# Shaping a Minibinder Against Cas2

A tyrosine lies on a strand of Cas2, the CRISPR-associated endoribonuclease from Desulfovibrionaceae, amid a patch of nonpolar side chains bordered by polar groups and loops. This patch is the site for a helical minibinder of 88 residues.

Target sequence: MFMSKITRHLIAYDISCDKERYKVSKILEGFGFRVQESVFECDLTTQLKGRLIAKLEHLQIETGFVSIYPLGSHKPKDIGNAPPRINENYSFVI

Starting binder: MSEAAKRELDRIVIRIMRLAGQASQPDSEFFYSKLGLQGLAEAGGDPEAIADRVERELLDLVSGDSEAMRREARRIAREFREVLRREA

A model of the two together, with the target as the first chain:
């Protein structure tokens, strides 16, 4: 029997459309607490994280992005039109 | 501080969080320390001292990372300093 592990996440967004931004913030309020204007703190199991990601992806955000930062050794997750992350070995030129 | 500058600082915080999330060792203390950046800017202290402190913290964050990461840290620090200078 496996117990679900809770991991604290910081979740940040940068979204210019007011409607899209409002919808994102309302979803995040269901999972955690606002700690800054565009940043939430959420304590998530793997299952809760999957539900949060699915809800955010369903919104099909077009005017920005959401970034999920697990506080630990896990890799960040971006949803939407996030700027490219820095690539030490390759350049992506648009 | 103007509304435009507040929006600019919010974007700078997001860029800092993205940089920190890619750094070789994630540090939750660093993430939390940068959530207060707008408040630090509004407190009315010496803008050059504030900018120097943030620059040192960003460069320290990426000291074990690539030159590309260090360049981004310097760009962020420069942009933050420019906001503080305009609002001073």
């Amino acid at each position: 029997m496996f117990m679900s592990k809770i991991t604290r996440h910081l979740i940040a967004y940068d979204i210019s459309c007011d409607k899209e931004r409002y919808k994102v913030s309302k979803i995040l309020e269901g999972f955690g607490f606002r700690v800054q204007e565009s940043v939430f703190e959420c304590d998530l199991t793997t299952q809760l994280k999957g539900r949060l990601i699915a809800k955010l992806e369903h919104l099909q955000i077009e005017t920005g992005f959401v970034s999920i930062y697990p506080l630990g050794s896990h890799k960040p997750k971006d949803i939407g039109n996030a700027p490219p992350r820095i690539n030490e070995n390759y350049s992506f030129v648009i | 501080m103007s509304e435009a500058a507040k929006r600019e600082l919010d974007r700078i915080v997001i860029r800092i969080m993205r940089l920190a999330g890619q750094a070789s060792q994630p540090d939750s203390e660093f993430f939390y320390s940068k959530l207060g950046l707008q408040g630090l800017a509004e407190a009315g202290g010496d803008p050059e001292a504030i900018a120097d402190r943030v620059e040192r913290e960003l460069l320290d964050l990426v000291s074990g990372d690539s030159e590309a990461m260090r360049r981004e840290a310097r760009r962020i620090a420069r942009e933050f300093r420019e906001v503080l200078r305009r609002e001073a």

Every structure and every change in binding described here is a computed prediction, not a measurement.

Initially, binder helices 1 and 2 lie across the target's strands, while helix 4 reaches a loop at target Ile86. Each candidate makes replacements in the best binder so far, called the reference.

## The nonpolar patch and its flanking loops

The first candidate has tryptophan in place of Phe31, arginine in place of Leu35 and tyrosine in place of Met69. On the target, the phenylalanine rests against Leu10, Tyr69 and Leu71, the leucine against Val35 and Val39, and the methionine against Ile86. The predicted effect is strongly negative, and no reliable binding geometry emerges. Extra bulk and charge may fit poorly against these nonpolar surfaces.

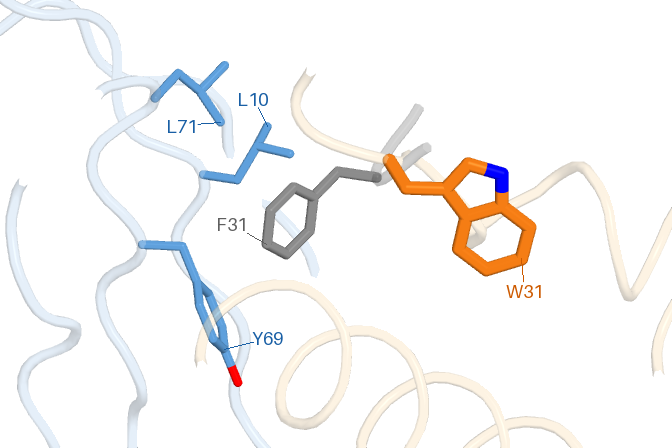
Tryptophan (orange) in place of Phe31 (gray), overlaid on the reference pose, with target Leu10, Tyr69 and Leu71 (blue). These views use one predicted model apiece and draw its polar contacts as dashes; the text counts only contacts that most of the models share.

Next come glutamine in place of Tyr32, lysine in place of Ser66 and arginine in place of Ala68. The tyrosine covers target Leu10 and Leu71 and hydrogen-bonds to Glu41; the serine meets target Glu88, and the alanine grazes Ile86. The calculation heavily disfavors this candidate and cannot place it confidently. Glutamine can hydrogen-bond, but perhaps cannot match the ring's packing.

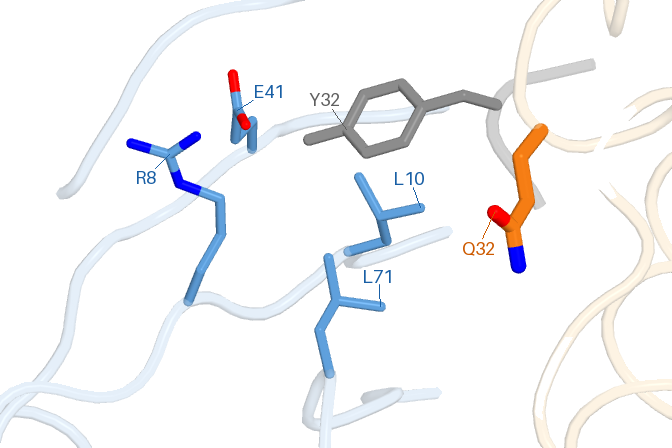
Glutamine in place of Tyr32, overlaid near target Arg8, Leu10, Glu41 and Leu71.

Histidine in place of Gln22, glycine in place of Ala68 and glutamate in place of Met69 all alter neighbors of target Ile86, whose backbone hydrogen-bonds to the glutamine. By the score, the result is far inferior. No dependable pose is found; disturbed loop contacts or a helix loosened by glycine could be responsible.

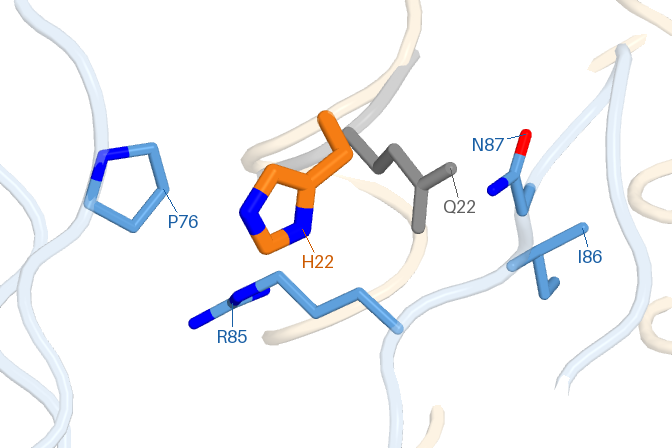
Histidine in place of Gln22, overlaid near target Arg85, Ile86 and Asn87.

At the entrance to helix 2, aspartate in place of Pro26 and tyrosine in place of Asp27 change residues with no lasting target contact. The calculation strongly favors the pair, which enters the reference. Binder Tyr27 lies against target Tyr69, Pro70, Leu71 and Pro76 and hydrogen-bonds to the backbone of Pro70 and His74, while the new aspartate only brushes target Gly72. The ring plausibly extends the interface, although neither replacement is tested alone.

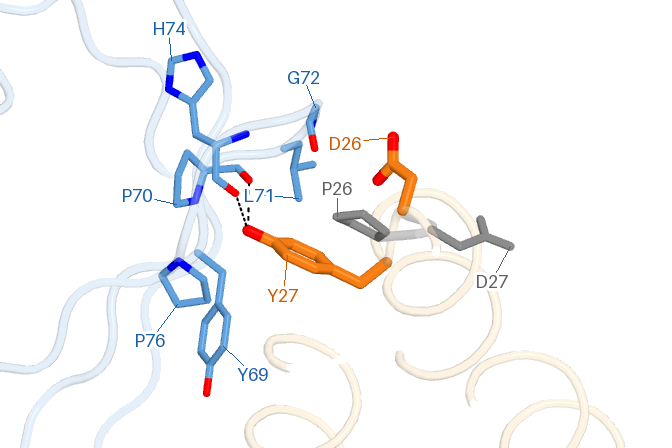
Tyrosine in place of Asp27 and aspartate in place of Pro26, with target Tyr69, Pro70, Gly72 and His74.

Another candidate carries isoleucine in place of Met17, tryptophan in place of Gln22 and glutamate in place of Tyr32. On the target, the methionine nestles among Leu10, Ala12, Val39 and Tyr69, the glutamine meets Arg85 and Ile86, and the tyrosine now contacts Arg8 and Leu71. The predicted effect is sharply negative, leaving the pose uncertain. Among other possibilities, branched isoleucine may not fit where flexible methionine does.

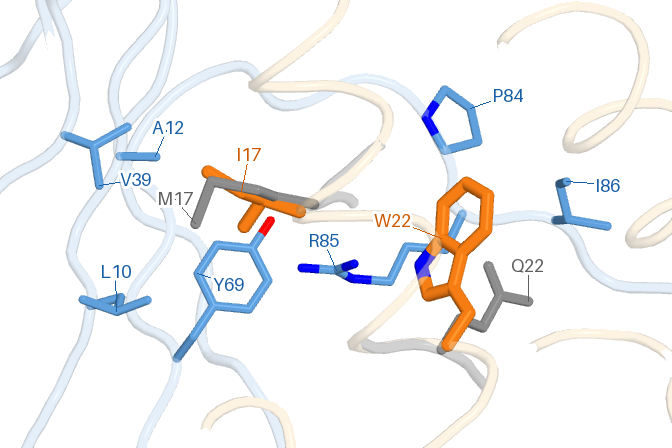
Isoleucine in place of Met17 and tryptophan in place of Gln22, overlaid near target Leu10, Val39 and Ile86.

Leucine in place of Val13 and asparagine in place of Asp26 accompany valine in place of Arg18. The first two positions skim target Gln36 and Gly72, whereas the arginine forms a salt bridge with target Asp78 and hydrogen-bonds to Ser67 and nearby backbone. This candidate scores as greatly inferior and has no trustworthy pose. A short, nonpolar valine cannot reproduce that polar network, a likely cost.

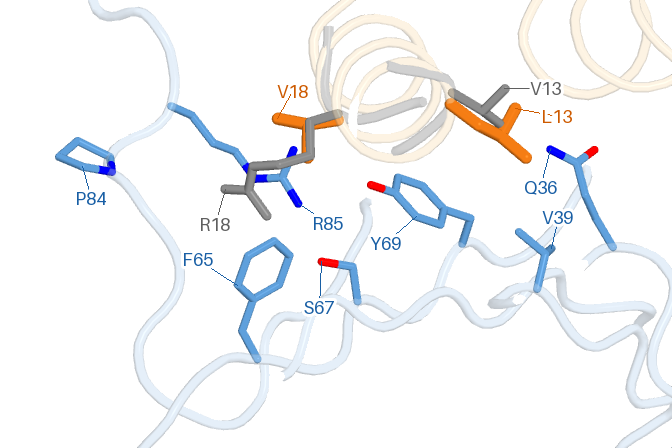
Valine in place of Arg18 and leucine in place of Val13, overlaid near target Gln36, Phe65 and Ser67.

Now consider serine in place of Gly21, glutamate in place of Gln22 and glutamate in place of Ala49. The glycine grazes target Tyr69 and Pro76, the glutamine meets target Arg85 and Ile86, and the alanine has no steady partner. The predicted effect is positive, and all three carry forward. Binder Ser21 leans on target Tyr69 and hydrogen-bonds to Arg85; binder Glu22 adds hydrogen bonding to the backbone of target Asn87. Together they may secure the loop, while position 49 stays out of contact.

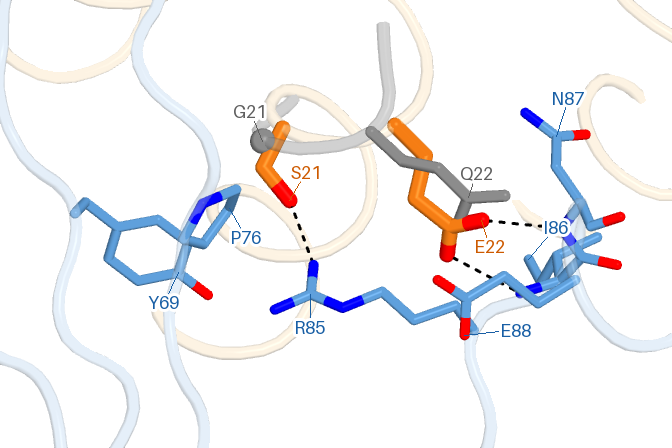
Glutamate in place of Gln22 and serine in place of Gly21, with target Tyr69, Arg85, Ile86 and Asn87.

## The polar edge around target Ser38

Arginine in place of Asp10 is paired with phenylalanine in place of Met69. The aspartate, on helix 1, hydrogen-bonds to target Gln36 and Ser38; the methionine touches target Ile86 and Asn87. The calculation disfavors the pair. Arginine gains a salt bridge with target Glu37 but gives up those hydrogen bonds, possibly a poor trade, and phenylalanine retains only Ile86.

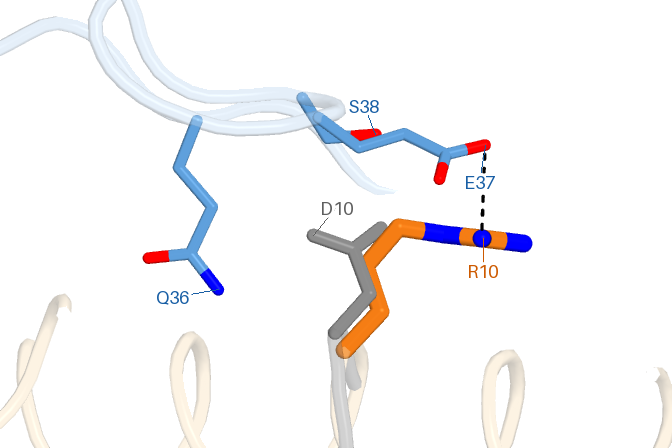
Arginine in place of Asp10, with target Gln36, Glu37 and Ser38.

Histidine in place of Val13 and alanine in place of Met69 change residues resting on target Gln36 and the Ile86 loop, respectively. This candidate is inferior by the score. Histidine still meets Gln36, but alanine scarcely reaches Ile86, and binder Leu35 leaves target Val39. Thinner packing may account for the decline.

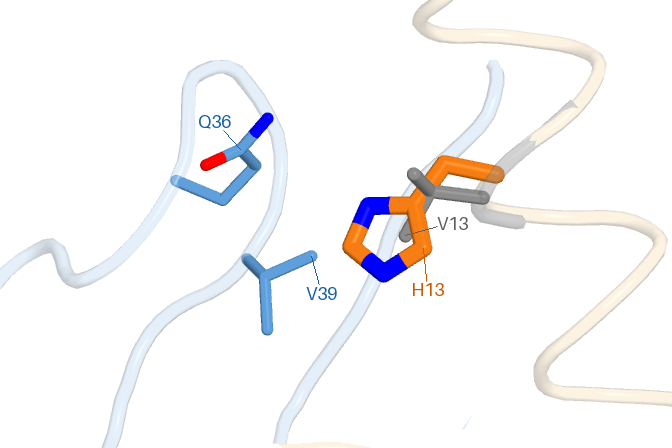
Histidine in place of Val13, with target Gln36 and Val39.

Arginine in place of Asp10, the partner of target Ser38, returns with serine in place of Gly36 and glutamine in place of Glu87, both at positions lacking steady contacts. The predicted effect is negative. The salt bridge to target Glu37 again supplants the hydrogen bonds, and the serine just reaches target Gln36. The repetition suggests that this edge suits a short hydrogen-bond acceptor.

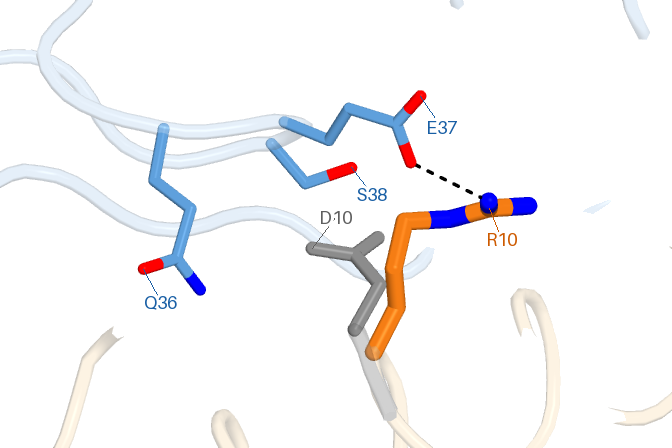
Arginine in place of Asp10, beside target Gln36, Glu37 and Ser38.

Helix 1 next receives lysine in place of Asp10, tyrosine in place of Val13 and methionine in place of Arg18. Their target partners include Ser38, Gln36 and Asp78, respectively. The combination is strongly disfavored, and the calculation yields no convincing complex. Methionine offers length without charge, so the missing salt bridge may contribute.

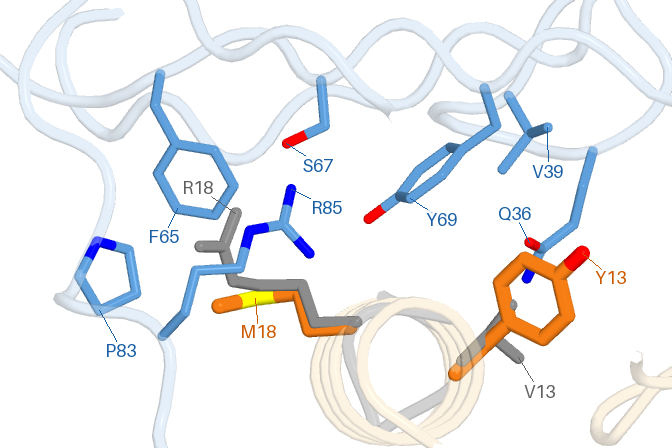
Methionine in place of Arg18 and tyrosine in place of Val13, overlaid near target Gln36, Ser67 and Pro83.

A further candidate combines arginine in place of Asp10, leucine in place of Phe31 and valine in place of Leu35. On the target, the aspartate bonds to Gln36 and Ser38, the phenylalanine covers Leu10 and Tyr69, and the leucine touches Val39. It proves inferior by the score. Binder Leu31 keeps the ring's partners, the new valine shifts to target Val35, and arginine pairs with target Glu37. Lost hydrogen bonds and smaller side chains could both matter.

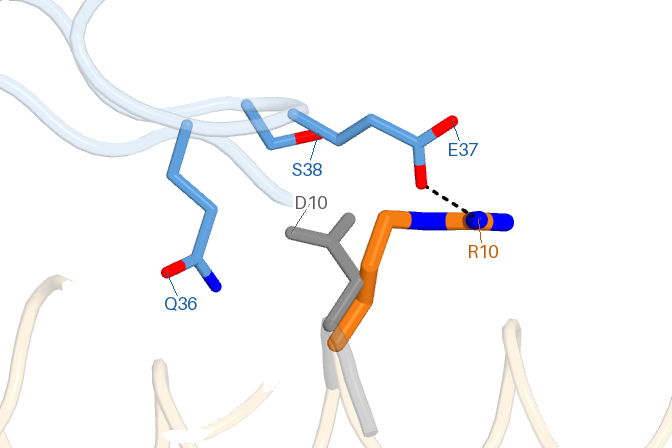
Target Gln36, Glu37 and Ser38 around arginine in place of binder Asp10.

Arginine in place of Asp10 and leucine in place of Phe31 are then joined by aspartate in place of Ser66, a loop residue that grazes target Asn87. Here the predicted effect is large and negative. Arginine touches target Glu37 without a salt bridge, and leucine hardly reaches target Leu10. These weaker contacts may explain the larger drop, though their cause is unclear, since the contact at position 66 is unchanged.

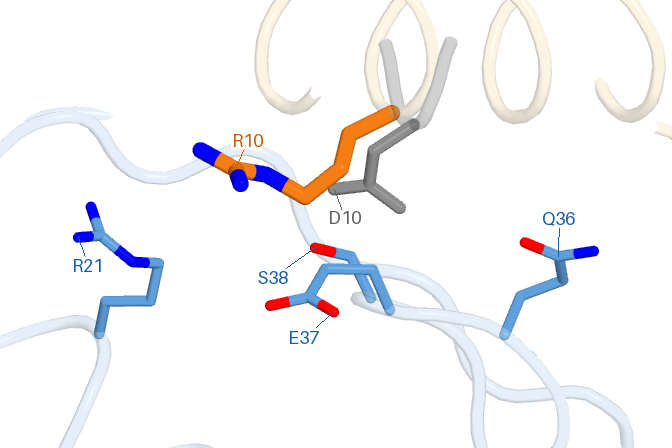
Arginine in place of Asp10, with target Arg21, Gln36, Glu37 and Ser38.

## The target's loops and the strand bearing Asp14

Methionine in place of Arg11 comes with arginine in place of Tyr27. The original arginine forms a salt bridge with target Asp14; the tyrosine contacts target Tyr69 and the backbone of Pro70 and His74. The score marks this candidate as far inferior, and its placement is unresolved. Losing either the charge pair or the ring could be costly.

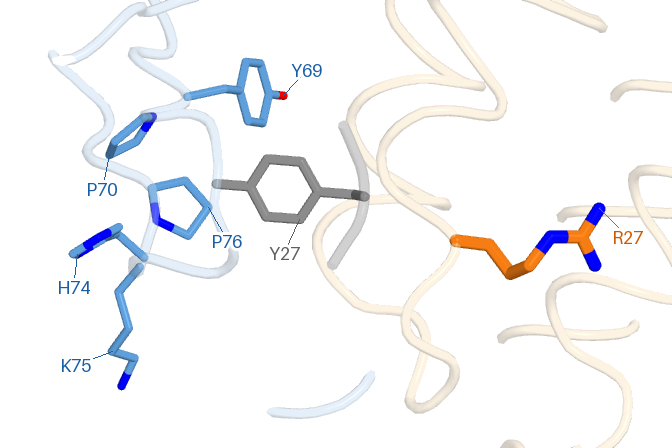
Arginine in place of Tyr27, overlaid near target Tyr69, Pro70 and His74.

Alanine in place of Val13 and aspartate in place of Tyr27 shorten side chains lying against target Gln36 and Tyr69. The calculation disfavors them by a wide margin. Alanine only skims Gln36, aspartate finds no stable partner, and binder Arg11 loses its salt bridge. This return to the starting residue at position 27 supports, without isolating, a role for the tyrosine.

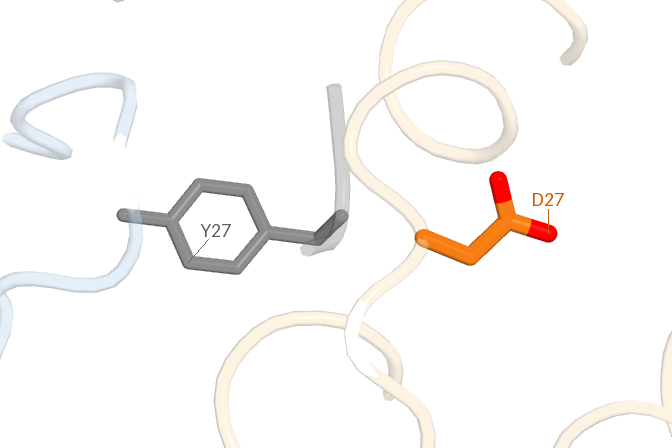
Aspartate in place of Tyr27, with the reference overlaid on the candidate's pose.

The following candidate has glycine in place of Ile16, serine in place of Glu22 and valine in place of Ala41. Only the glutamate engages the target, along Arg85, Ile86 and Asn87. A strongly negative effect is predicted. Serine makes only glancing contact with the loop, and binder Met17 loses target Ala12 and Val39. Serine is probably too short, and glycine may also destabilize helix 1.

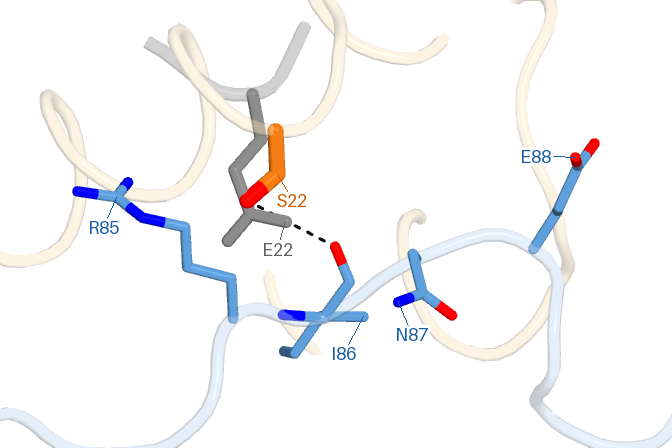
Serine in place of Glu22, with target Arg85, Ile86 and Asn87.

Isoleucine in place of Lys34, glutamate in place of Asp60 and glutamate in place of Asp65 affect peripheral positions; only the last even brushes the target, at Asn87. The candidate is superior by the score and becomes the reference. The new side chains add no contacts, so they offer no direct explanation. Elsewhere, binder Tyr27 regains packing against target Pro70 and Leu71, while some hydrogen bonds disappear.

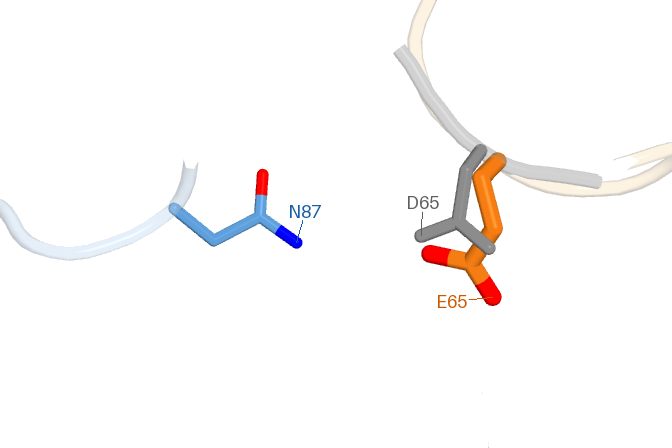
Glutamate in place of Asp65, with target Asn87.

Histidine in place of Ile14, lysine in place of Arg18 and tyrosine in place of Glu65 are tried together. The isoleucine and arginine both touch target Phe65, the arginine also holds target Ser67, Asp78 and Pro83, and the glutamate grazes target Asn87. The calculation strongly disfavors this set. Histidine turns to target Asp14 and Ser38, lysine merely brushes target Tyr69, and the new tyrosine has no steady partner. Positive charge alone seems unable to substitute for arginine's branched hydrogen-bonding group.

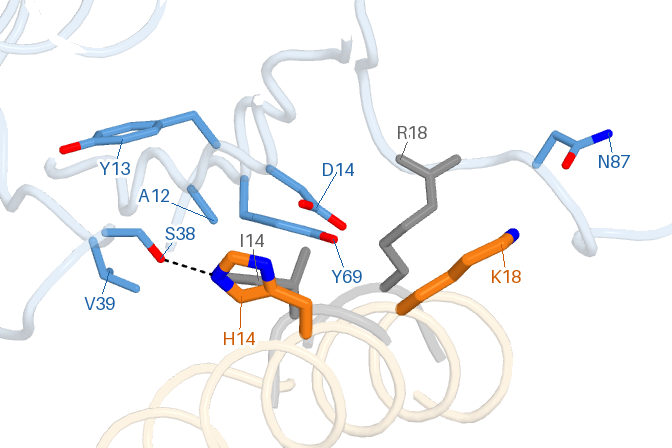
Lysine in place of Arg18 and histidine in place of Ile14, with target Asp14, Ser38 and Tyr69.

## The whole interface

The best design, far superior to the start by the score, carries Ser21, Glu22, Asp26, Tyr27, Ile34, Glu49, Glu60 and Glu65.

Final binder: MSEAAKRELDRIVIRIMRLASEASQDYSEFFYSILGLQGLAEAGGDPEEIADRVERELLELVSGESEAMRREARRIAREFREVLRREA

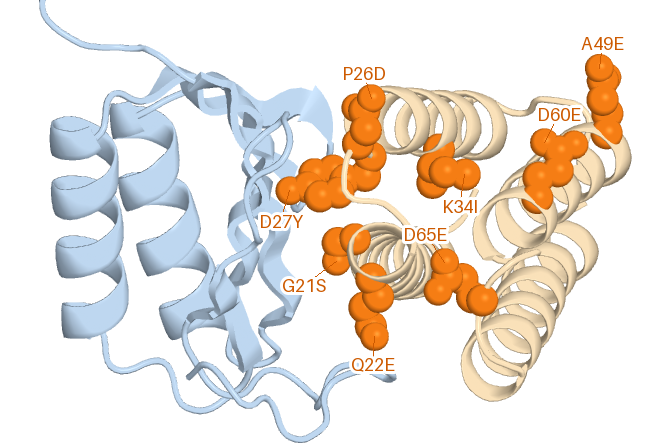
The final complex, with the target pale blue, the binder pale orange and side chains that differ from the start as orange spheres.

The predictions favor a nonpolar center, with binder Ile14, Met17, Phe31, Tyr32 and Leu35 covering the target's strands. Around it, they favor a short acceptor at binder position 10 for target Ser38, and arginines at 11 and 18 for target Asp14 and Asp78. For the loops, they favor tyrosine at 27 against target Pro70 and its neighbors, a small hydroxyl at 21 and glutamate at 22 along target Arg85 to Asn87, and methionine at 69 against target Ile86.

Predicted binding suffers in candidates that put a positive charge at binder position 10, replace Arg18, remove the ring at 27, shorten position 22, or introduce charge or altered bulk into the nonpolar center. Because every candidate combines replacements, each of these preferences remains an inference.